Designing a nanobody against a WXG100 protein

Our target is a WXG100 family type VII secretion target from Pseudoalteromonas.

Target sequence: MSNNNIDFAYAVIHNIDNATEQFKDNSEALMAKFELTEDAKVKLREIGDAWSDGRTVAVEKGWAEFAEQFIGPELAASMRW

Starting nanobody, numbered sequentially: QVQLVESGGGLVQAGGSLRLSCAASGYNPDVFFMGWFRQAPGKEREGVAAMMRLLGGSLYADSVKGRFTISRDKGKNTVYLQMDSLKPEDTATYYCAALEYRGGRLIPSQWGQGTQVTVSS

This is the structural model for those sequences.
């Protein structure tokens, strides 16, 4: 099973198929391409909004929270962390 | 291929602090996380903390949450592990690792040689 939260973060970090700009422009449209929970989407919307607004400190904090809350559990479930 | 060199280990009394460093040299764009694992004699290597290389996201093992902090130097490919409130059970060889993203998984692909941390009571 793929790690949809990790897949999302990877795509946005590396701008896969222009994902960084798509996320900043319309976070819902990009998120619909992934299997994300509603809690994950709420956090990602907050990050997308902060990023679109140029609030870089909030973006950095948001990604740290997303990693801890949503990537960590997927990593633990998919490999012996 | 990335090469990793750990430093900062040592002997410290329980309740003390240490700061580990991991300098990465070379380049591999597929490295997504850098992190720390540890292994005590007779035990399996276990994950301690990891951080997304570019975005700053961090992960911690439950046993170190609130006591250890992973951080990075922007632009230097160096990650740090600040270890506070150390306990004897934290005694181990600490290894830096590069985690590559492959097929929706994070896979340790490169290891450092390790640095010893010993916490005395």
């Amino acid at each position: 099973m793929s790690n949809n939260n990790i897949d999302f973060a990877y795509a946005v970090i590396h701008n896969i198929d222009n994902a960084t700009e798509q996320f900043k422009d319309n976070s819902e449209a990009l998120m619909a391409k992934f299997e994300l929970t509603e809690d994950a989407k709420v956090k990602l919307r907050e990050i997308g909004d902060a990023w679109s607004d140029g609030r870089t400190v909030a973006v950095e904090k948001g990604w740290a929270e997303f990693a801890e809350q949503f990537i960590g559990p997927e990593l633990a479930a998919s490999m012996r962390w | 291929q990335v090469q990793l060199v750990e430093s900062g280990g040592g002997l410290v009394q329980a309740g003390g602090s240490l700061r580990l460093s991991c300098a990465a040299s070379g380049y591999n764009p597929d490295v997504f996380f850098m992190g720390w694992f540890r292994q005590a004699p007779g035990k399996e290597r276990e994950g301690v903390a990891a951080m997304m290389r570019l975005l700053g996201g961090s992960l911690y093992a439950d046993s170190v949450k609130g006591r250890f902090t992973i951080s990075r130097d922007k632009g230097k490919n160096t990650v740090y592990l600040q270890m506070d409130s150390l306990k004897p059970e934290d005694t181990a060889t600490y290894y830096c690792a590069a985690l590559e993203y492959r097929g929706g998984r994070l896979i340790p692909s490169q290891w450092g040689q390790g640095t010893q941390v010993t916490v005395s009571s």

No experiment stands behind these structures or binding outcomes; all are computed predictions.

1. Gly56Leu with Gly57Ser, in the binder's CDR2 loop, is expected to weaken binding. Both glycines only graze the target helix around Trp63 and Ala64. Side chains might crowd that approach, but the variant has no reliable pose to confirm it. The starting nanobody remains our working design.

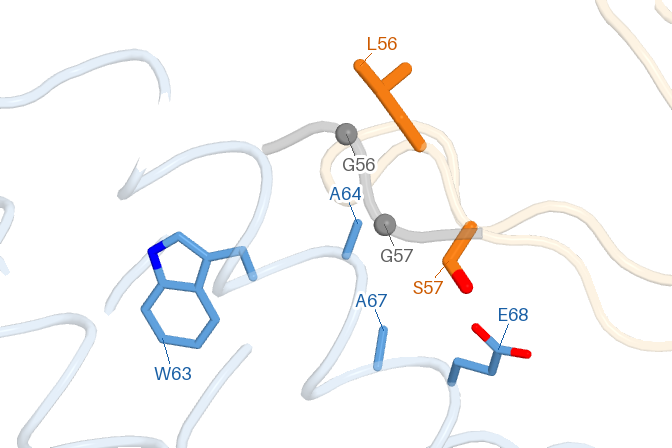
Gly56Leu and Gly57Ser near target Trp63, Ala64, Ala67 and Glu68, with old side chains gray, new ones orange and target residues blue. The close-ups each come from a single predicted structure, whose polar contacts are dashed; the text follows the consensus of the predictions, so the two can differ.

2. Next, Pro29Asn in CDR1 with Gly57Thr: little predicted change from the working design. The original proline brushes target His14, and the glycine lies near target Ala64. This variant cannot be placed confidently either, so contacts do not explain the tie. Neither mutation is kept.

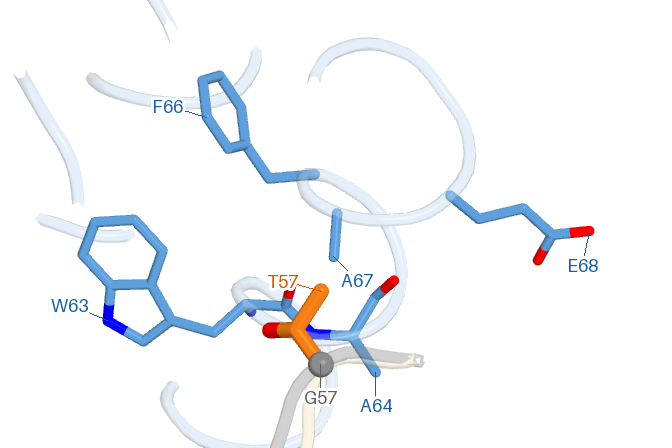
Gly57Thr, overlaid on the earlier pose, near target Trp63, Ala64 and Ala67.

3. Once Leu55Val is in CDR2, predicted affinity is much higher. Valine packs against target Ile13 and Trp63, just as leucine does, so its shorter, branched shape probably fits them better. Binder Leu54 also gains target His14, while binder Pro108 loses target Met79. This becomes the working design.

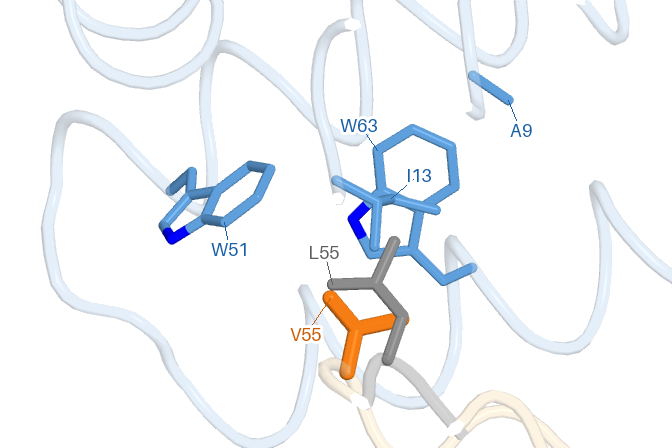
Leu55Val among target Ala9, Ile13, Trp51 and Trp63.

4. Ser58Gly in CDR2 is expected to leave binding about as is. Serine only skims target Ala64, and glycine makes no lasting contact. Binder Phe33 and Phe37 lose their packing on target Ile71 and Met79, respectively, at no evident cost. We retain serine.

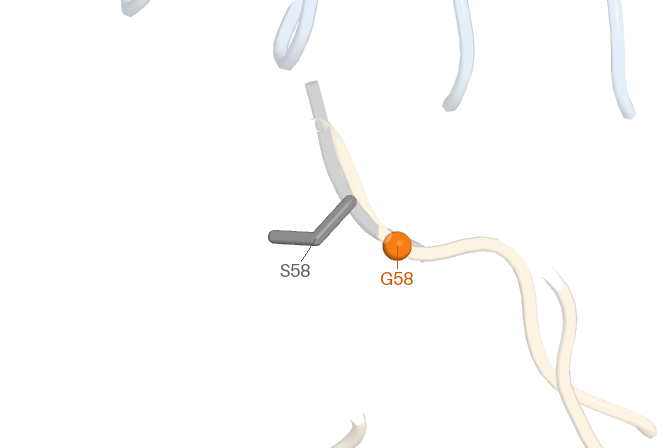
Ser58Gly, with no target residue near enough to draw.

5. Now Leu54Gly with Val55Phe, both in CDR2: a large predicted regression. Glycine gives up leucine's packing on target Ile13 and His14. Phenylalanine keeps valine's partners and adds target Trp51, but that extra contact does not rescue the pair, and we discard both.

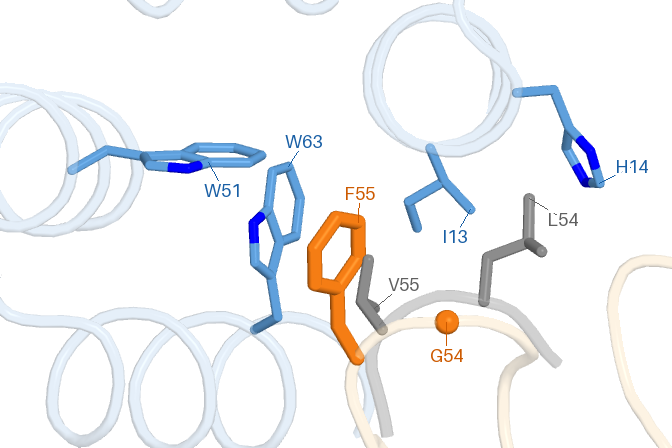
Leu54Gly and Val55Phe beside target Ile13, His14, Trp51 and Trp63.

6. With Asp30Val in CDR1 and Pro108Phe in CDR3, computed affinity is much lower. Position 30 loses a faint contact with target His14 and still grazes target Tyr10. Phenylalanine reaches target Met79, which proline does not steadily touch here. These contacts do not explain so large a decline.

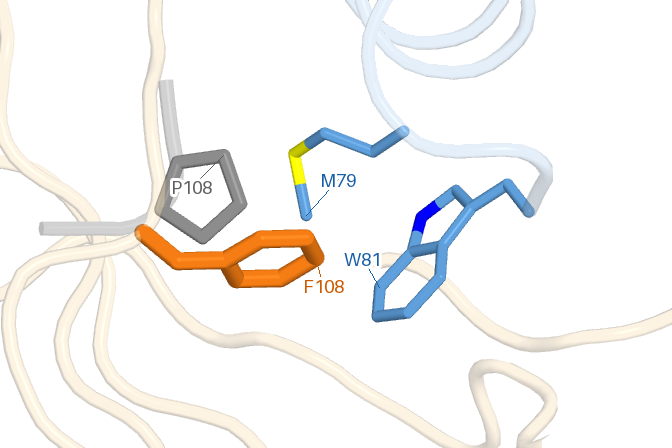
Pro108Phe beside target Met79 and Trp81.

7. Gly57Leu alone is expected to weaken binding greatly. Glycine sits lightly against target Ala64, whereas leucine leaves us without a trustworthy pose. Since threonine is tolerated in variant 2, the trouble may be leucine's bulk so near the helix, rather than a strict need for glycine.

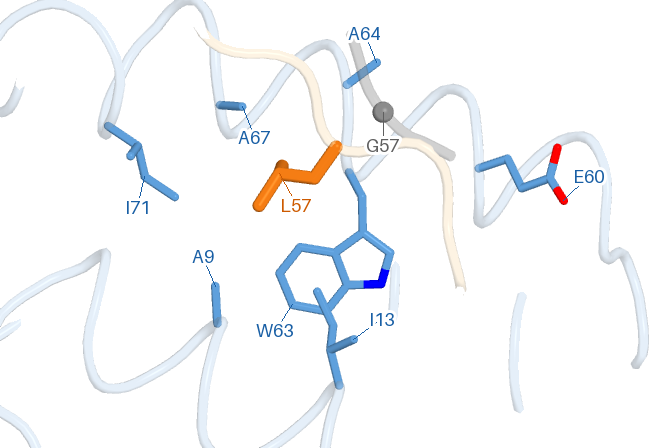
Gly57Leu with target Glu60, Trp63, Ala64 and Ala67.

8. Then Asp30Val with Val55Ala: a major step back in predicted binding. The aspartate only brushes target Tyr10 and His14, while binder Val55 rests against target Ile13 and Trp63. Alanine may be too small for that space, but the pose is uncertain, and Asp30Val also appears in variant 6, so either could be responsible.

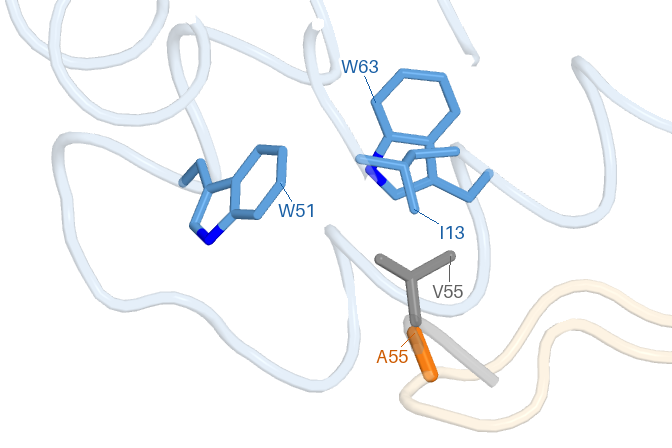
Val55Ala, overlaid on the earlier pose, near target Ile13, Trp51 and Trp63.

9. Once Pro29Ser and Phe32Lys are in CDR1, modelled affinity is far lower. Serine loses proline's glancing contact with target His14. Lysine keeps target Tyr10 and His14 but loses Ile13, and the pose shifts, with binder Phe33 trading target Ile71 for Tyr10. Binder Arg105 also approaches the like-charged target Arg80. A charged chain probably replaces the aromatic ring poorly, though neither mutation is isolated.

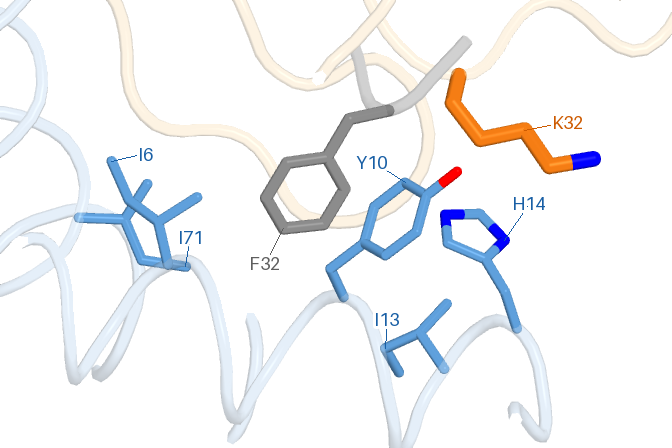
Phe32Lys near target Tyr10, Ile13, His14 and Ile71.

10. Leu54Gly by itself is expected to weaken binding sharply. Leucine covers target Ile13 and His14, and glycine has no side chain to take over. This half of variant 5 is therefore damaging on its own, which suggests that the leucine's packing matters.

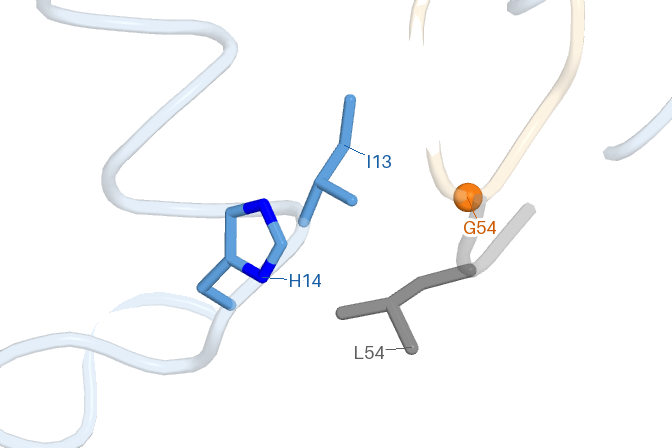
Leu54Gly beside target Ile13 and His14.

11. In CDR3, Tyr101Lys: a predicted regression from the working design. Both residues pack along target Ile6, Asp7 and Tyr10, but tyrosine's hydrogen bonds to the Asp7 backbone and side chain give way to a salt bridge. Charge pairing apparently does not make up for a rigid ring that also hydrogen-bonds.

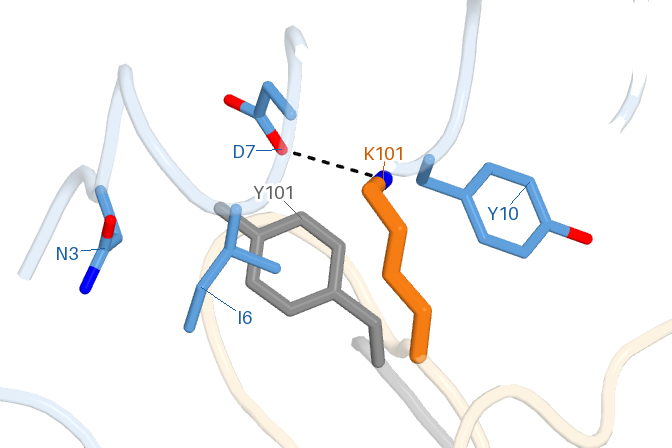
Tyr101Lys beside target Asn3, Ile6, Asp7 and Tyr10.

12. Once Met52Phe is in CDR2 and Arg105Lys in CDR3, predicted affinity is higher. Phenylalanine keeps methionine's contacts with target Ile13, Trp63 and Ala67 and extends to Ile71. Binder Val55 gains target Trp51, binder Pro108 regains target Met79, and binder Asp30 forms a backbone hydrogen bond to target Tyr10. Neither residue at 105 makes steady contact, so fuller hydrophobic packing is the likely reason, though the two are never separated. Both join the working design.

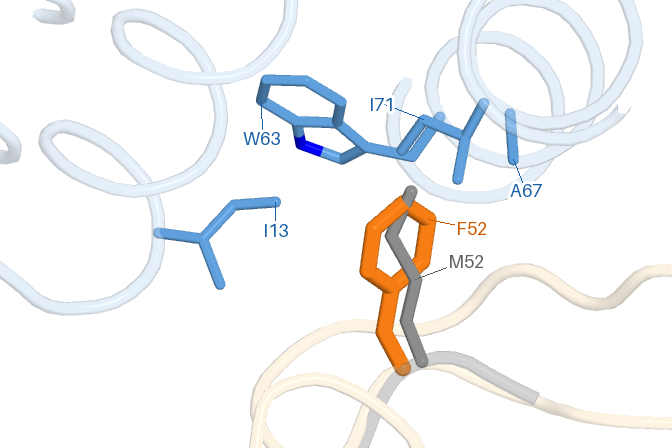
Met52Phe among target Ile13, Trp63, Ala67 and Ile71.

13. Val55Leu, restoring the original residue, is expected to weaken binding greatly. Leucine retains target Ile13 and Trp63 but loses Trp51. Binder CDR1 also loses backbone hydrogen bonds to target Tyr10 and His14, and packing on His14. The longer side chain may nudge that neighboring loop out of place.

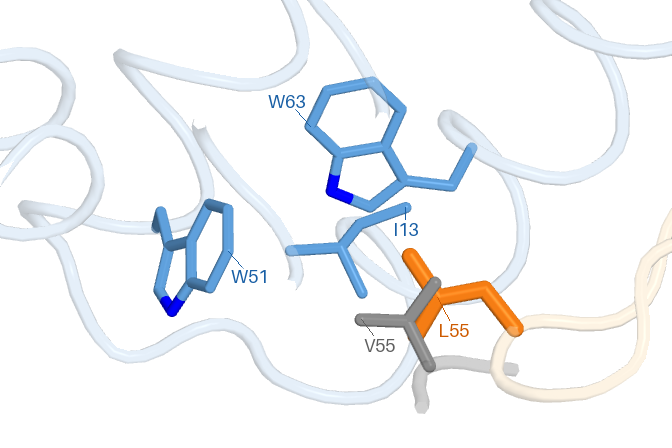
Val55Leu beside target Ile13, Trp51 and Trp63.

14. Next, Gly56Pro: essentially no change in predicted binding. Proline packs against target Glu60, which glycine merely skims, while binder Met52Phe's loop neighbor Leu59 exchanges target Glu68 for Trp81. The gains and losses may cancel, and the working design keeps glycine.

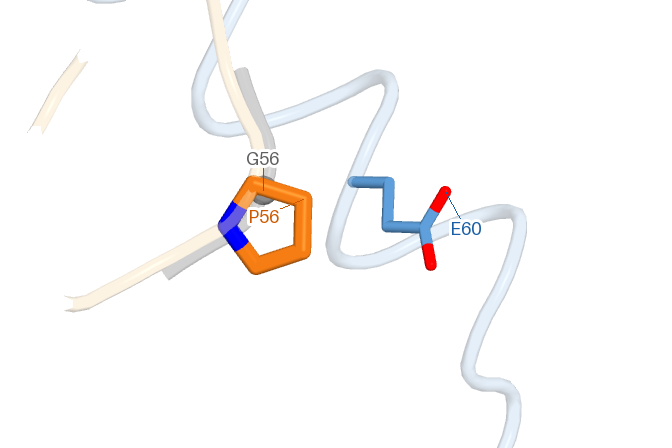
Gly56Pro beside target Glu60.

15. With Leu59Gln in CDR2, computed affinity is much lower. Leucine lies on target Ala67 and Glu68, whereas glutamine turns to target Gly72, Leu75 and Trp81. Binder Phe32 loses target Ile71, and framework Phe37 loses target Trp81. A polar amide is plausibly a poor match for these nonpolar surroundings.

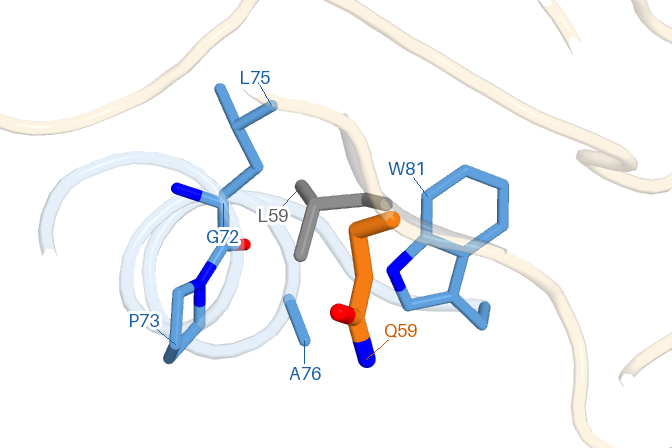
Leu59Gln near target Gly72, Leu75 and Trp81, with the old binder overlaid on the new pose.

16. Asp30Asn with Val55Leu is expected to weaken binding severely. Position 30 loses its backbone hydrogen bond to target Tyr10, and leucine trades target Trp51 for Ala67. The pose shifts, and framework Gly47 loses its backbone bond with target Arg80. Variant 13 suggests that leucine alone could account for the decline.

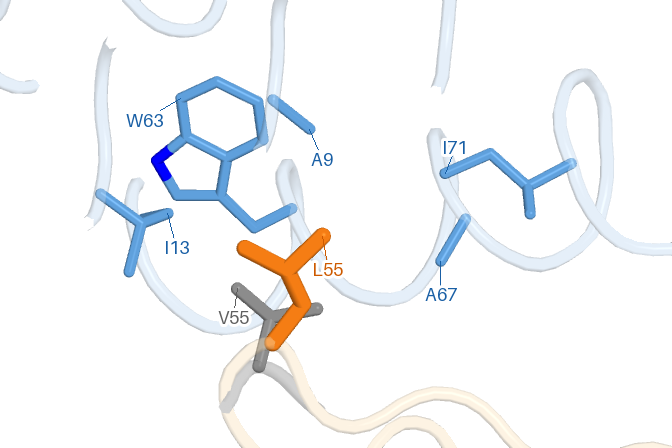
Val55Leu near target Ile13, Trp63 and Ala67, with the old binder overlaid on the new pose.

17. Now Phe52Leu with Gly57Leu: a large predicted regression. We remove the ring spanning target Ile13, Trp63, Ala67 and Ile71, and add bulk where glycine grazes target Glu60 and Ala64. No dependable pose emerges. Because Gly57Leu is already harmful alone, we cannot judge Phe52Leu separately.

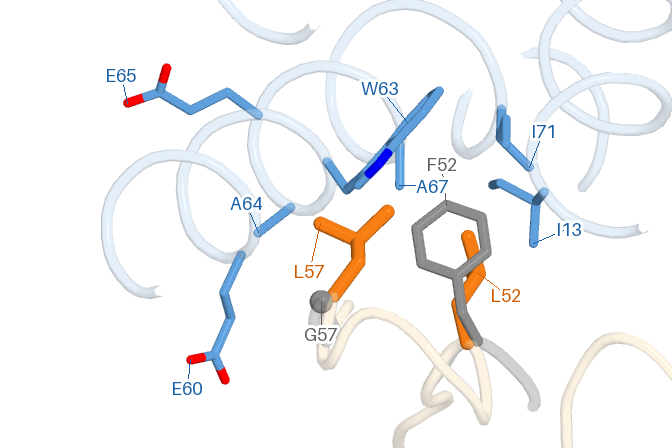
Phe52Leu and Gly57Leu, overlaid on the earlier pose, near target Ile13, Trp63, Ala64 and Ile71.

18. Once Val55Phe and Gly56Ser are in the sequence, predicted affinity is far lower. Phenylalanine adds target Val59 and Glu60 to valine's partners, and serine hydrogen-bonds to target Glu60 and Ala64, where glycine makes little contact. Yet binder Phe32, Leu59 and Gly104 lose target Ile71, Glu68 and Asn3, respectively. Local gains seem to come at the expense of the wider fit.

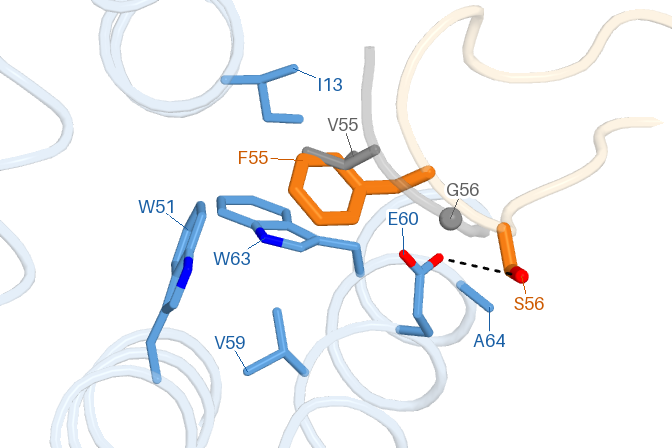
Val55Phe and Gly56Ser among target Trp51, Val59, Glu60, Trp63 and Ala64.

19. Gly56Pro with Leu59Met is expected to improve binding. Proline again packs on target Glu60. Methionine keeps leucine's partners, target Ala67 and Glu68, while also reaching Leu75 and Trp81. Binder Tyr60 gains a backbone hydrogen bond to target Glu68, although binder Gly104 loses its bond to target Asn3. Proline alone is neutral, so the flexible, nonpolar methionine probably supplies the gain, perhaps with proline's help. We keep both.

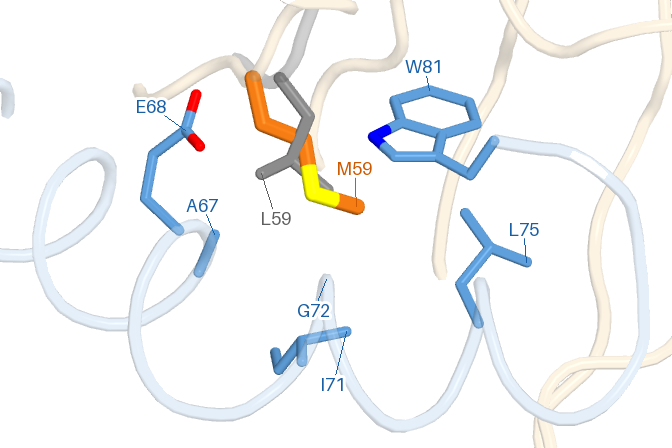
Leu59Met among target Ala67, Glu68, Leu75 and Trp81.

Variant 19 is the best design overall. It carries Met52Phe, Leu55Val, Gly56Pro, Leu59Met and Arg105Lys, has a confidently modelled interface, and is predicted to bind far better than the start.

Final sequence: QVQLVESGGGLVQAGGSLRLSCAASGYNPDVFFMGWFRQAPGKEREGVAAMFRLVPGSMYADSVKGRFTISRDKGKNTVYLQMDSLKPEDTATYYCAALEYRGGKLIPSQWGQGTQVTVSS

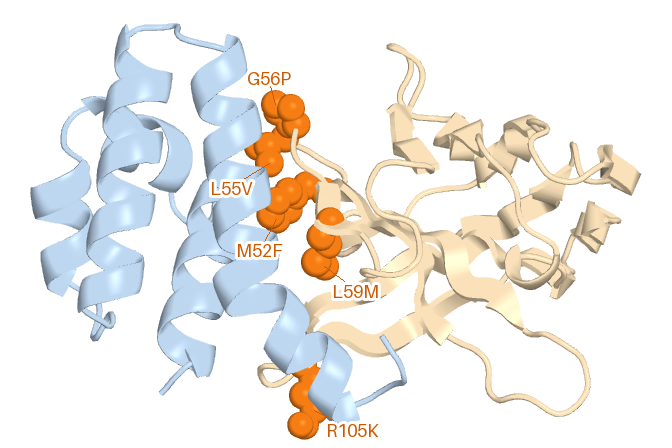
The final complex, with the target pale blue, the binder pale orange and side chains that differ from the start as orange spheres.

So what does this target want? The predictions favor closely fitted hydrophobic side chains in the binder's CDR2. That means a compact valine at 55 against target Ile13, Trp51 and Trp63, a leucine at 54 over target His14, and probably an aromatic ring at 52 reaching target Ile71. At 59, they favor a methionine stretching toward target Leu75 and Trp81, seen here alongside proline at 56.

Around that center, they favor keeping the binder's aromatic Phe32 on target Tyr10 and His14, and its Tyr101 hydrogen-bonded to target Asp7. The framework takes part too, with Phe37 on target Met79 and Trp81, Gly47 bonded to the backbone of target Arg80, and Lys65 forming a salt bridge with target Glu68.

They disfavor glycine at binder position 54, leucine at 55 or 57, glutamine at 59 and lysine at 101. Alanine or phenylalanine at 55 and lysine at 32 also look risky, though they appear only in paired mutations. Above all, the predictions favor side chains that fill their own space without unseating the rest of the interface.